Biochemist: What is the target, and where does the binder sit on it?

Structural biologist: It is a DUF1203 domain-containing protein from Pseudoalteromonas, possibly just one domain of it. The site is a largely hydrophobic patch of helix and strand, with two aspartates in nearby loops. Nothing here comes from a binding experiment; structures and outcomes alike are predictions.

Biochemist: The target sequence is: MNTDFIIKALDLELFTPLMSLDQSALAAVDARWVYVDSVPGFPCRVSLVDAQVGERVMLVHFFHHDSTSPYRSSGPIFVREQAKTANLSVNEIPEVLSQRLLSLRGYSAHHDMLEAVSAQGEQVKGVIHQIFANPEIDYVHIHNASPGCYSCVAYRAESY

The starting design, a 64-residue minibinder, is: MSELSEKARENLRAVAMQFANYGLLTADEYLEFAEKIENESDFTYEAGDYVYILKDGKLKIEPK

In silico complex, binder last:
């Protein structure tokens, strides 16, 4: 049973239209620019790395599960102004996950949540493989467990 | 008229849903915007206080 996966960051192109807005227009959509003053503390969901001191990041409310299912959900994320979309290899775990307690949510192709698992980041690769052992799971959303923030998604490598 | 890649179209669908969720587009405006995303590669769309401009694969928002 093939359970190989690829973790995908959010694509920069999702945010470039917002980056052209002025401050008042950003506020109308509950977004704003924040200057980074410490590291770590400002994880970017496009590059999957922490932003560096002196950068601007957009703090933005993002609808990370925006299907018609009852599992619709949203929350705040950071996006670096100069982000480059992360490009991860098969079964690669970004370091920002490996040092945190995570919440993993396995969804069907019909966007129903079929599994929900907490995992230490050090064990997340094996947990993702275990979730994908269920053939009904189409994708896995990964959140930081304590703050609840969306981080990234895993897809089956064969589907990608 | 240039064609949008499927990846670009996928990103635009996601962006349109975010705009509707932010309240930038009413439900009817979202449906019209989504139809344009599926059928056109360049367009201008007015909604609320903004003009949405898709050109050369890039979506911009400008005030009216």
């Amino acid at each position: 049973m093939n359970t190989d996966f690829i973790i995908k960051a959010l694509d920069l192109e999702l945010f470039t239209p917002l980056m052209s807005l002025d401050q008042s227009a950003l506020a109308a959509v509950d977004a704003r620019w924040v200057y980074v003053d410490s590291v770590p503390g400002f994880p970017c969901r496009v590059s999957l790395v922490d932003a560096q001191v002196g950068e601007r990041v957009m703090l933005v409310h993002f609808f990370h599960h925006d299907s018609t299912s009852p599992y619709r959900s949203s929350g705040p994320i950071f996006v670096r102004e100069q982000a480059k979309t992360a490009n991860l290899s098969v079964n690669e775990i970004p370091e920002v996950l490996s040092q945190r307690l995570l919440s993993l949510r396995g969804y069907s192709a019909h966007h129903d949540m079929l599994e929900a698992v907490s995992a230490q980041g050090e064990q997340v690769k094996g947990v993702i493989h275990q979730i994908f052992a269920n053939p009904e799971i189409d994708y896995v959303h990964i959140h930081n467990a304590s703050p609840g923030c969306y981080s990234c998604v895993a897809y089956r490598a064969e589907s990608y | 008229m240039s064609e949008l890649s499927e990846k670009a179209r996928e990103n635009l669908r996601a962006v349109a849903m975010q705009f509707a969720n932010y309240g930038l587009l009413t439900a009817d405006e979202y449906l019209e915007f989504a139809e344009k995303i599926e059928n056109e590669s360049d367009f201008t769309y007015e909604a609320g206080d903004y003009v949405y401009i898709l050109k050369d694969g890039k979506l911009k928002i400008e005030p009216k």

How do they meet?

Structural biologist: Mostly through the binder's first helix, which runs from the target's Asp11, past Leu14, to Phe62, Phe63 and Asp66. Binder strands add contacts with the target's Pro17, Leu21 and Ala25.

Biochemist: Mutations all refer to the binder. What happens with valine 15 to alanine plus glutamine 18 to asparagine?

Structural biologist: The pair is predicted to impair binding, and the model cannot place the binder reliably. Val15 originally touches the target's Leu14, while Gln18 lies against target Phe62 and Phe63 and hydrogen-bonds to the Phe63 backbone. Both replacements are shorter and may fall out of reach, but either could be responsible. The starting design stays.

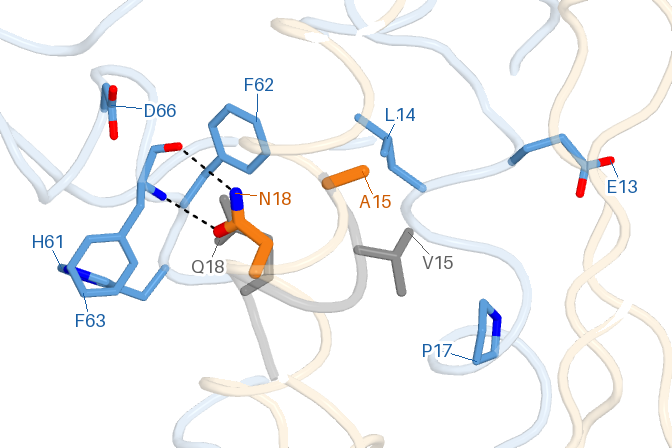
Valine 15 to alanine and glutamine 18 to asparagine near target Leu14, Phe62 and Phe63, with old side chains gray, new ones orange and target residues blue. Only one of the repeated predictions is pictured each time, with dashes for its possible hydrogen bonds; the discussion ignores those that don't recur across predictions.

Biochemist: And methionine 17 to arginine with asparagine 21 to histidine?

Structural biologist: The modelled interface improves, making this the best design so far. Like the methionine, Arg17 rests against the target's Asp66, but its positive charge adds a salt bridge. His21 keeps the asparagine's contact with target Phe63 and hydrogen bond to Asp66. Both suit an acidic residue beside an aromatic one, and their contributions cannot be separated.

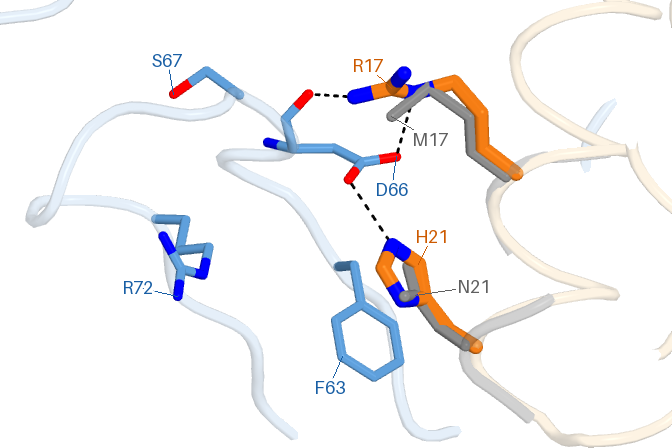
Methionine 17 to arginine and asparagine 21 to histidine beside target Phe63 and Asp66.

Biochemist: On that background, what does alanine 14 to isoleucine do?

Structural biologist: It is predicted to boost binding greatly. Alanine only grazes the target's Leu14, whereas isoleucine nestles against both Leu14 and Phe62. The larger branched side chain probably fills a hydrophobic gap between them. The best design so far now carries Ile14, Arg17 and His21.

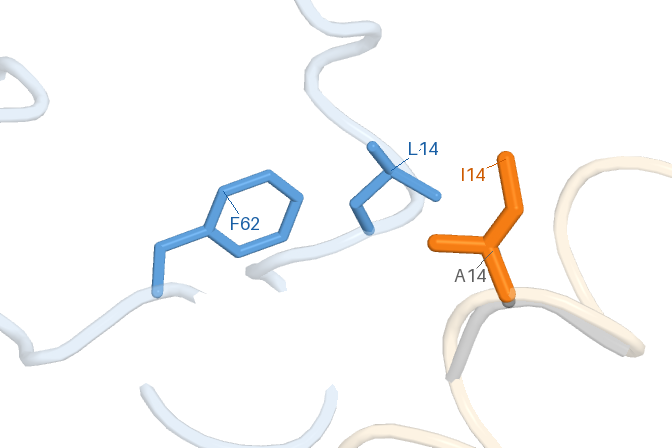
Alanine 14 to isoleucine with target Leu14 and Phe62.

Biochemist: What about valine 15 to isoleucine with alanine 20 to leucine?

Structural biologist: Together they are predicted to be neutral and are not kept. Ile15 meets the target's Leu14 just as valine does, and neither residue at position 20 consistently reaches the target, so the added bulk finds no new partner. Binder Phe19 loses target Pro17 without evident cost.

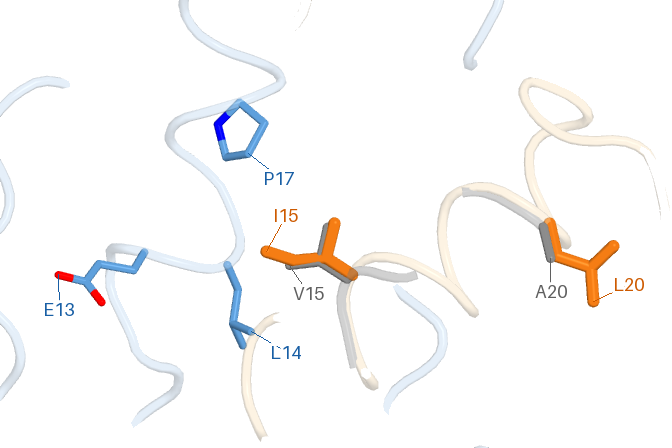
Valine 15 to isoleucine and alanine 20 to leucine, with target Glu13, Leu14 and Pro17.

Biochemist: How does histidine 21 to arginine fare?

Structural biologist: The modelled interface deteriorates. Arginine still touches the target's Phe63 and trades histidine's hydrogen bond to Asp66 for a salt bridge, but it also brings positive charge close to target Arg72. Repulsion may outweigh the new attraction, so His21 stays.

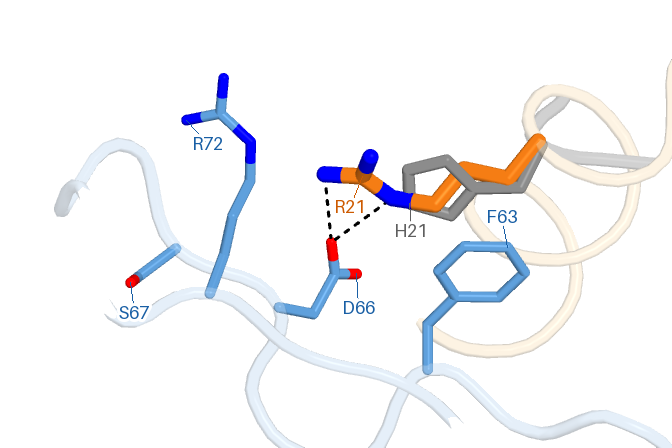
Histidine 21 to arginine among target Phe63, Asp66 and Arg72.

Biochemist: Take isoleucine 14 to tryptophan with histidine 21 to tyrosine.

Structural biologist: By the model, that variant is less likely to bind than the best design so far. Trp14 keeps the target's Leu14 and Phe62, reaches Leu10 and His64, and hydrogen-bonds to Asp66 and the Phe63 backbone. Tyr21 remains against target Phe63 and Asp66 but lacks histidine's hydrogen bond, and binder Tyr50 leaves target Ala25. The large rings may shift the fit, though neither can be blamed alone.

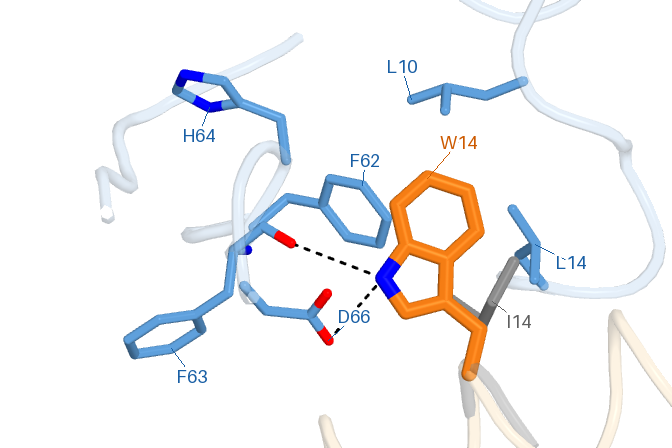
Isoleucine 14 to tryptophan amid target Leu10, Leu14, Phe62, Phe63, His64 and Asp66.

Biochemist: What follows from tyrosine 22 to arginine plus leucine 24 to isoleucine?

Structural biologist: They are predicted to diminish binding sharply. Tyr22 lies against the target's Val29 and His61 and hydrogen-bonds to the His61 backbone. Arginine gives that up for a bond to the Val29 backbone and contact with Phe63. Ile24, in a binder loop, keeps leucine's contact with target Val29, while binder Phe19 moves from target Pro17 to Leu18. Losing the tyrosine's fit is a plausible cause, but it is not isolated.

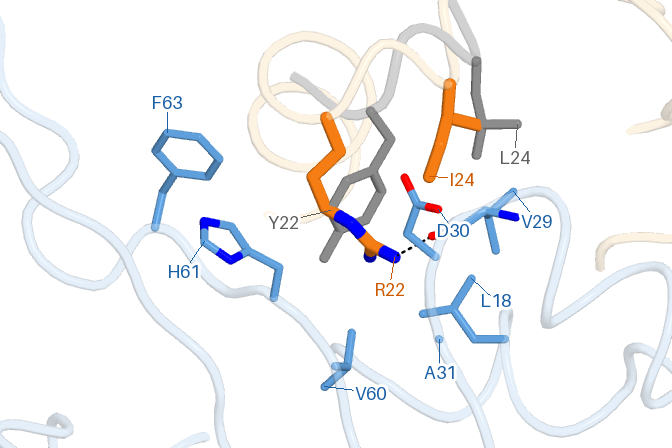
Tyrosine 22 to arginine and leucine 24 to isoleucine near target Val29, His61 and Phe63.

Biochemist: In the binder's third strand, what about isoleucine 61 to glutamine?

Structural biologist: That is predicted to be deleterious. Isoleucine spans the target's Pro17 and Leu21, while glutamine retains only Leu21. A polar amide is presumably a poorer match for these two nonpolar side chains.

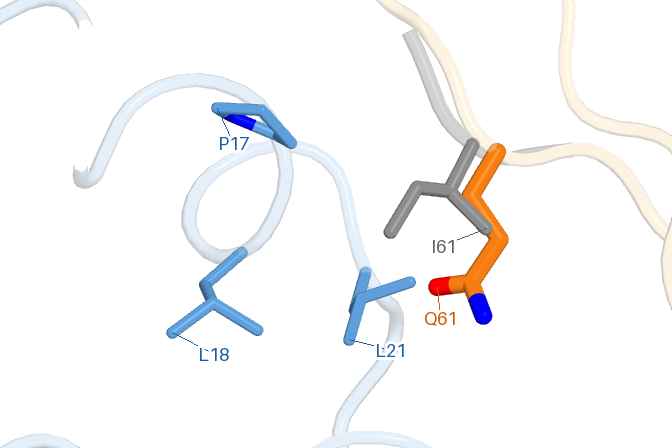
Isoleucine 61 to glutamine facing target Pro17, Leu18 and Leu21.

Biochemist: And tyrosine 50 to leucine, in the second strand?

Structural biologist: Predicted binding is essentially unchanged. Tyrosine reaches the target's Ala25, whereas the shorter leucine has no lasting partner, and binder Phe19 also slips off target Pro17. Both contacts appear dispensable here, but with nothing gained, Tyr50 remains.

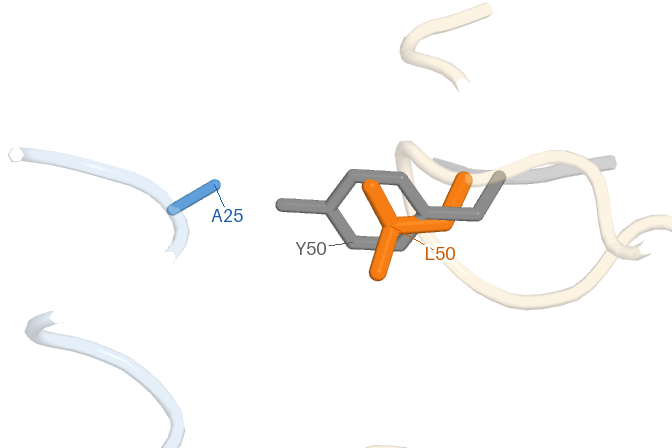
Tyrosine 50 to leucine beside target Ala25.

Biochemist: What comes of glutamine 18 to histidine with leucine 24 to asparagine?

Structural biologist: The modelled interface deteriorates severely, leaving no trustworthy arrangement of the complex. A rigid histidine ring may fail to reproduce glutamine's hydrogen bond to the target's Phe63 backbone, and polar asparagine is an unlikely substitute for leucine against target Val29. Without reliable new contacts, both explanations are tentative.

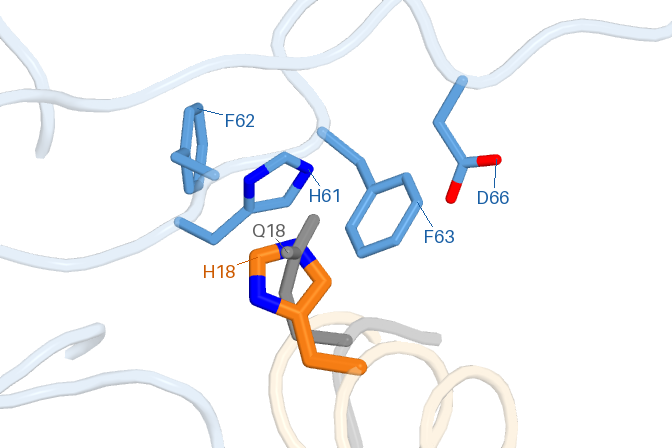
Glutamine 18 to histidine near target His61, Phe62, Phe63 and Asp66.

Biochemist: How about valine 15 to isoleucine with glutamate 29 to serine?

Structural biologist: The model finds this variant about as likely to bind as the best design so far, which stays. Ile15 preserves valine's contact with the target's Leu14. Position 29, in the binder's second helix, stays clear of any steady contact, so removing its charge seems to matter little.

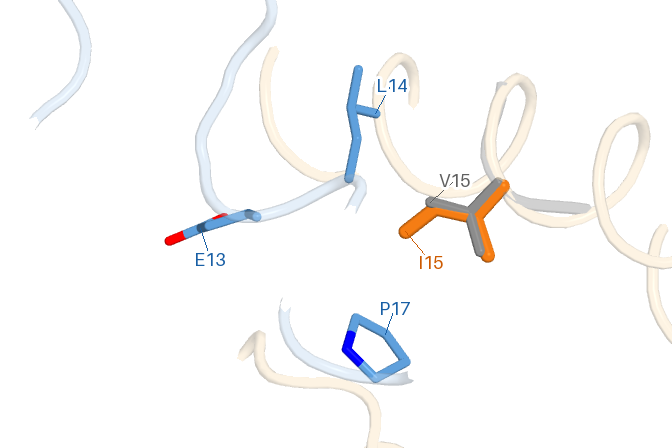
Valine 15 to isoleucine alongside target Glu13, Leu14 and Pro17.

Biochemist: What does arginine 17 to isoleucine do?

Structural biologist: It is predicted to impair binding. Arginine both touches the target's Asp66 and forms a salt bridge with it; isoleucine does neither and finds no other partner. A short, branched hydrocarbon seems ill suited to reaching that carboxylate.

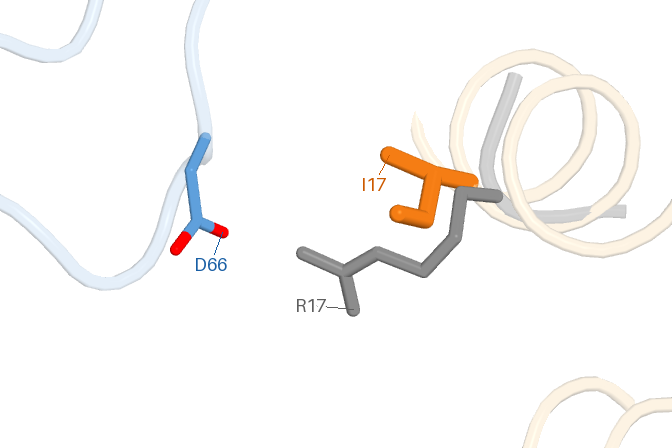
Arginine 17 to isoleucine opposite target Asp66.

Biochemist: And leucine 59 to threonine, in the third strand?

Structural biologist: Binding becomes less likely, by the model. Leucine covers the target's Pro17, but threonine merely brushes Glu13. Elsewhere, binder Tyr50 and Ile61 lose target Ala25 and Leu21 respectively, while binder Asn11 gains a hydrogen bond to target Glu13 and Phe19 reaches target Leu18. This suggests that the leucine helps seat the strands against the target.

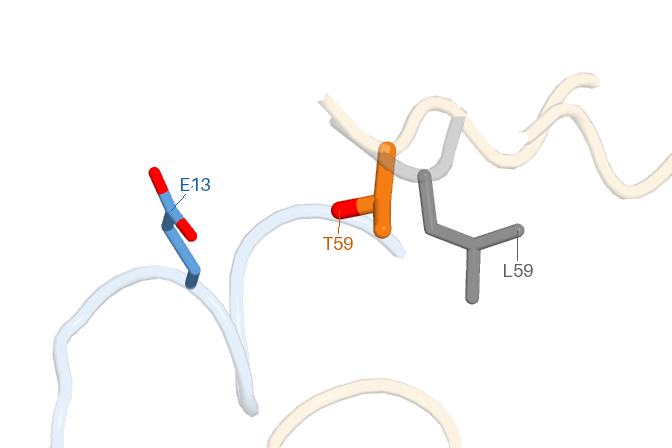
Leucine 59 to threonine near target Glu13, with the old binder laid onto the new pose.

Biochemist: What happens with isoleucine 14 to tyrosine plus leucine 24 to alanine?

Structural biologist: The combination is predicted to be strongly deleterious. Tyr14 retains the target's Leu14 and Phe62, adds Asp66, and hydrogen-bonds to the Phe63 and His64 backbones. Ala24, however, hardly reaches target Val29. Binder Lys7 loses its salt bridge to target Asp11, and Phe19 swaps target Pro17 for Leu18. Extra bulk at 14, lost hydrophobic contact at 24, or both could be the cause.

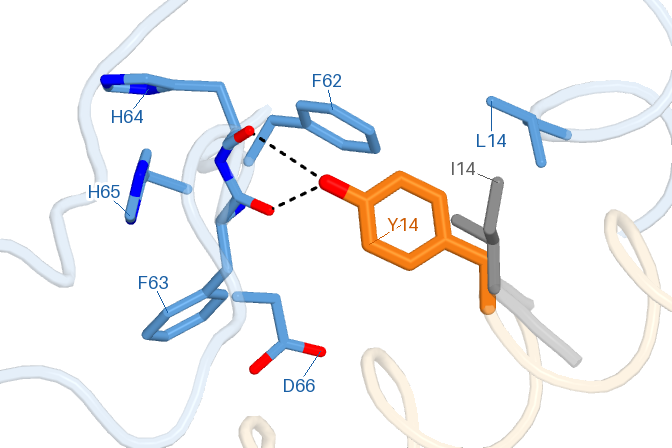
Isoleucine 14 to tyrosine with target Leu14, Phe62, Phe63, His64 and Asp66.

Biochemist: What about arginine 17 to lysine?

Structural biologist: It is predicted to be neutral, and Arg17 stays. Lysine still lies against the target's Asp66, though without the salt bridge. Set beside the isoleucine result, this suggests that a long, positive side chain reaching Asp66 is enough.

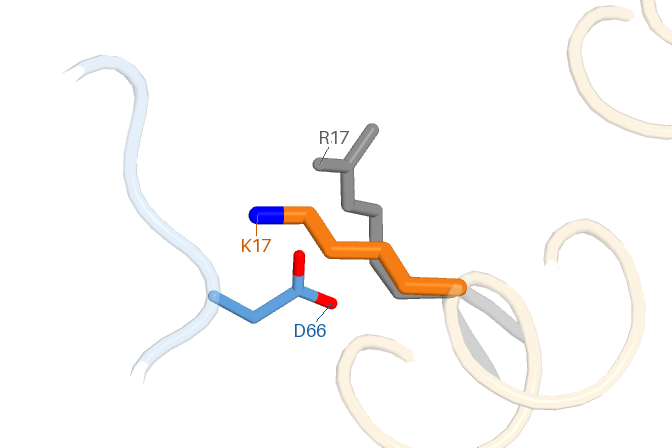
Arginine 17 to lysine next to target Asp66.

Biochemist: And lysine 7 to arginine?

Structural biologist: This swap is predicted to diminish binding, so Lys7 remains. Both residues form a salt bridge from the first helix to the target's Asp11, and the contacts do not explain the difference.

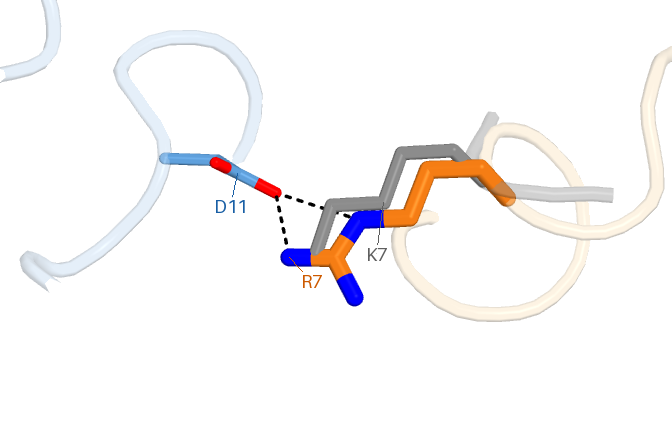
Lysine 7 to arginine beside target Asp11.

Biochemist: How does valine 15 to isoleucine fare with glutamate 46 to threonine?

Structural biologist: The modelled interface neither improves nor deteriorates appreciably, and neither mutation is kept. Ile15 again matches valine against the target's Leu14, while position 46, in the binder's first strand, has no consistent target contact before or after. Binder Phe19 loses target Pro17, again without apparent penalty.

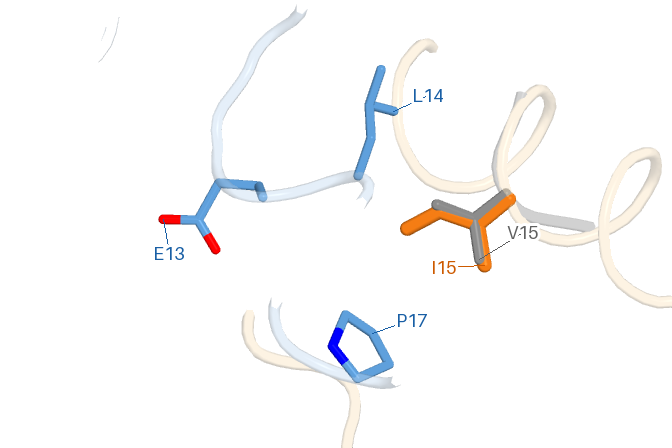
Valine 15 to isoleucine by target Glu13, Leu14 and Pro17.

Biochemist: Which design is best overall?

Structural biologist: The one combining alanine 14 to isoleucine, methionine 17 to arginine and asparagine 21 to histidine. Its interface is confidently modelled, and it is predicted to be far more likely to bind than the start.

Its sequence is: MSELSEKARENLRIVARQFAHYGLLTADEYLEFAEKIENESDFTYEAGDYVYILKDGKLKIEPK

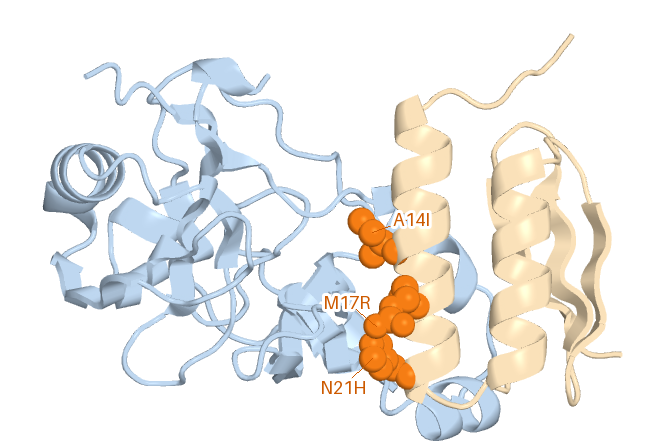
The whole final complex, with the target pale blue, the binder pale orange and the side chains that differ from the start as orange spheres.

Biochemist: So what does this target want from a binder?

Structural biologist: The predictions favor well-fitted hydrophobic side chains: isoleucine at binder position 14 against target Leu14 and Phe62, valine or isoleucine at 15, and Leu59 and Ile61 over target Pro17. At the charged edges, they favor Lys7 for target Asp11, and arginine or lysine at 17 with His21 for target Asp66. They also support keeping binder Gln18 and Tyr22, which hydrogen-bond to the target's backbone, and Leu24 against target Val29, although these change only in paired mutations.

The predictions disfavor polar replacements at binder positions 59 and 61, isoleucine at 17, arginine at 7, and arginine at 21, close to target Arg72. Large aromatics at 14 also warrant caution: both variants carrying one gain contacts there yet are predicted to bind less well, though a second mutation may share the blame in each.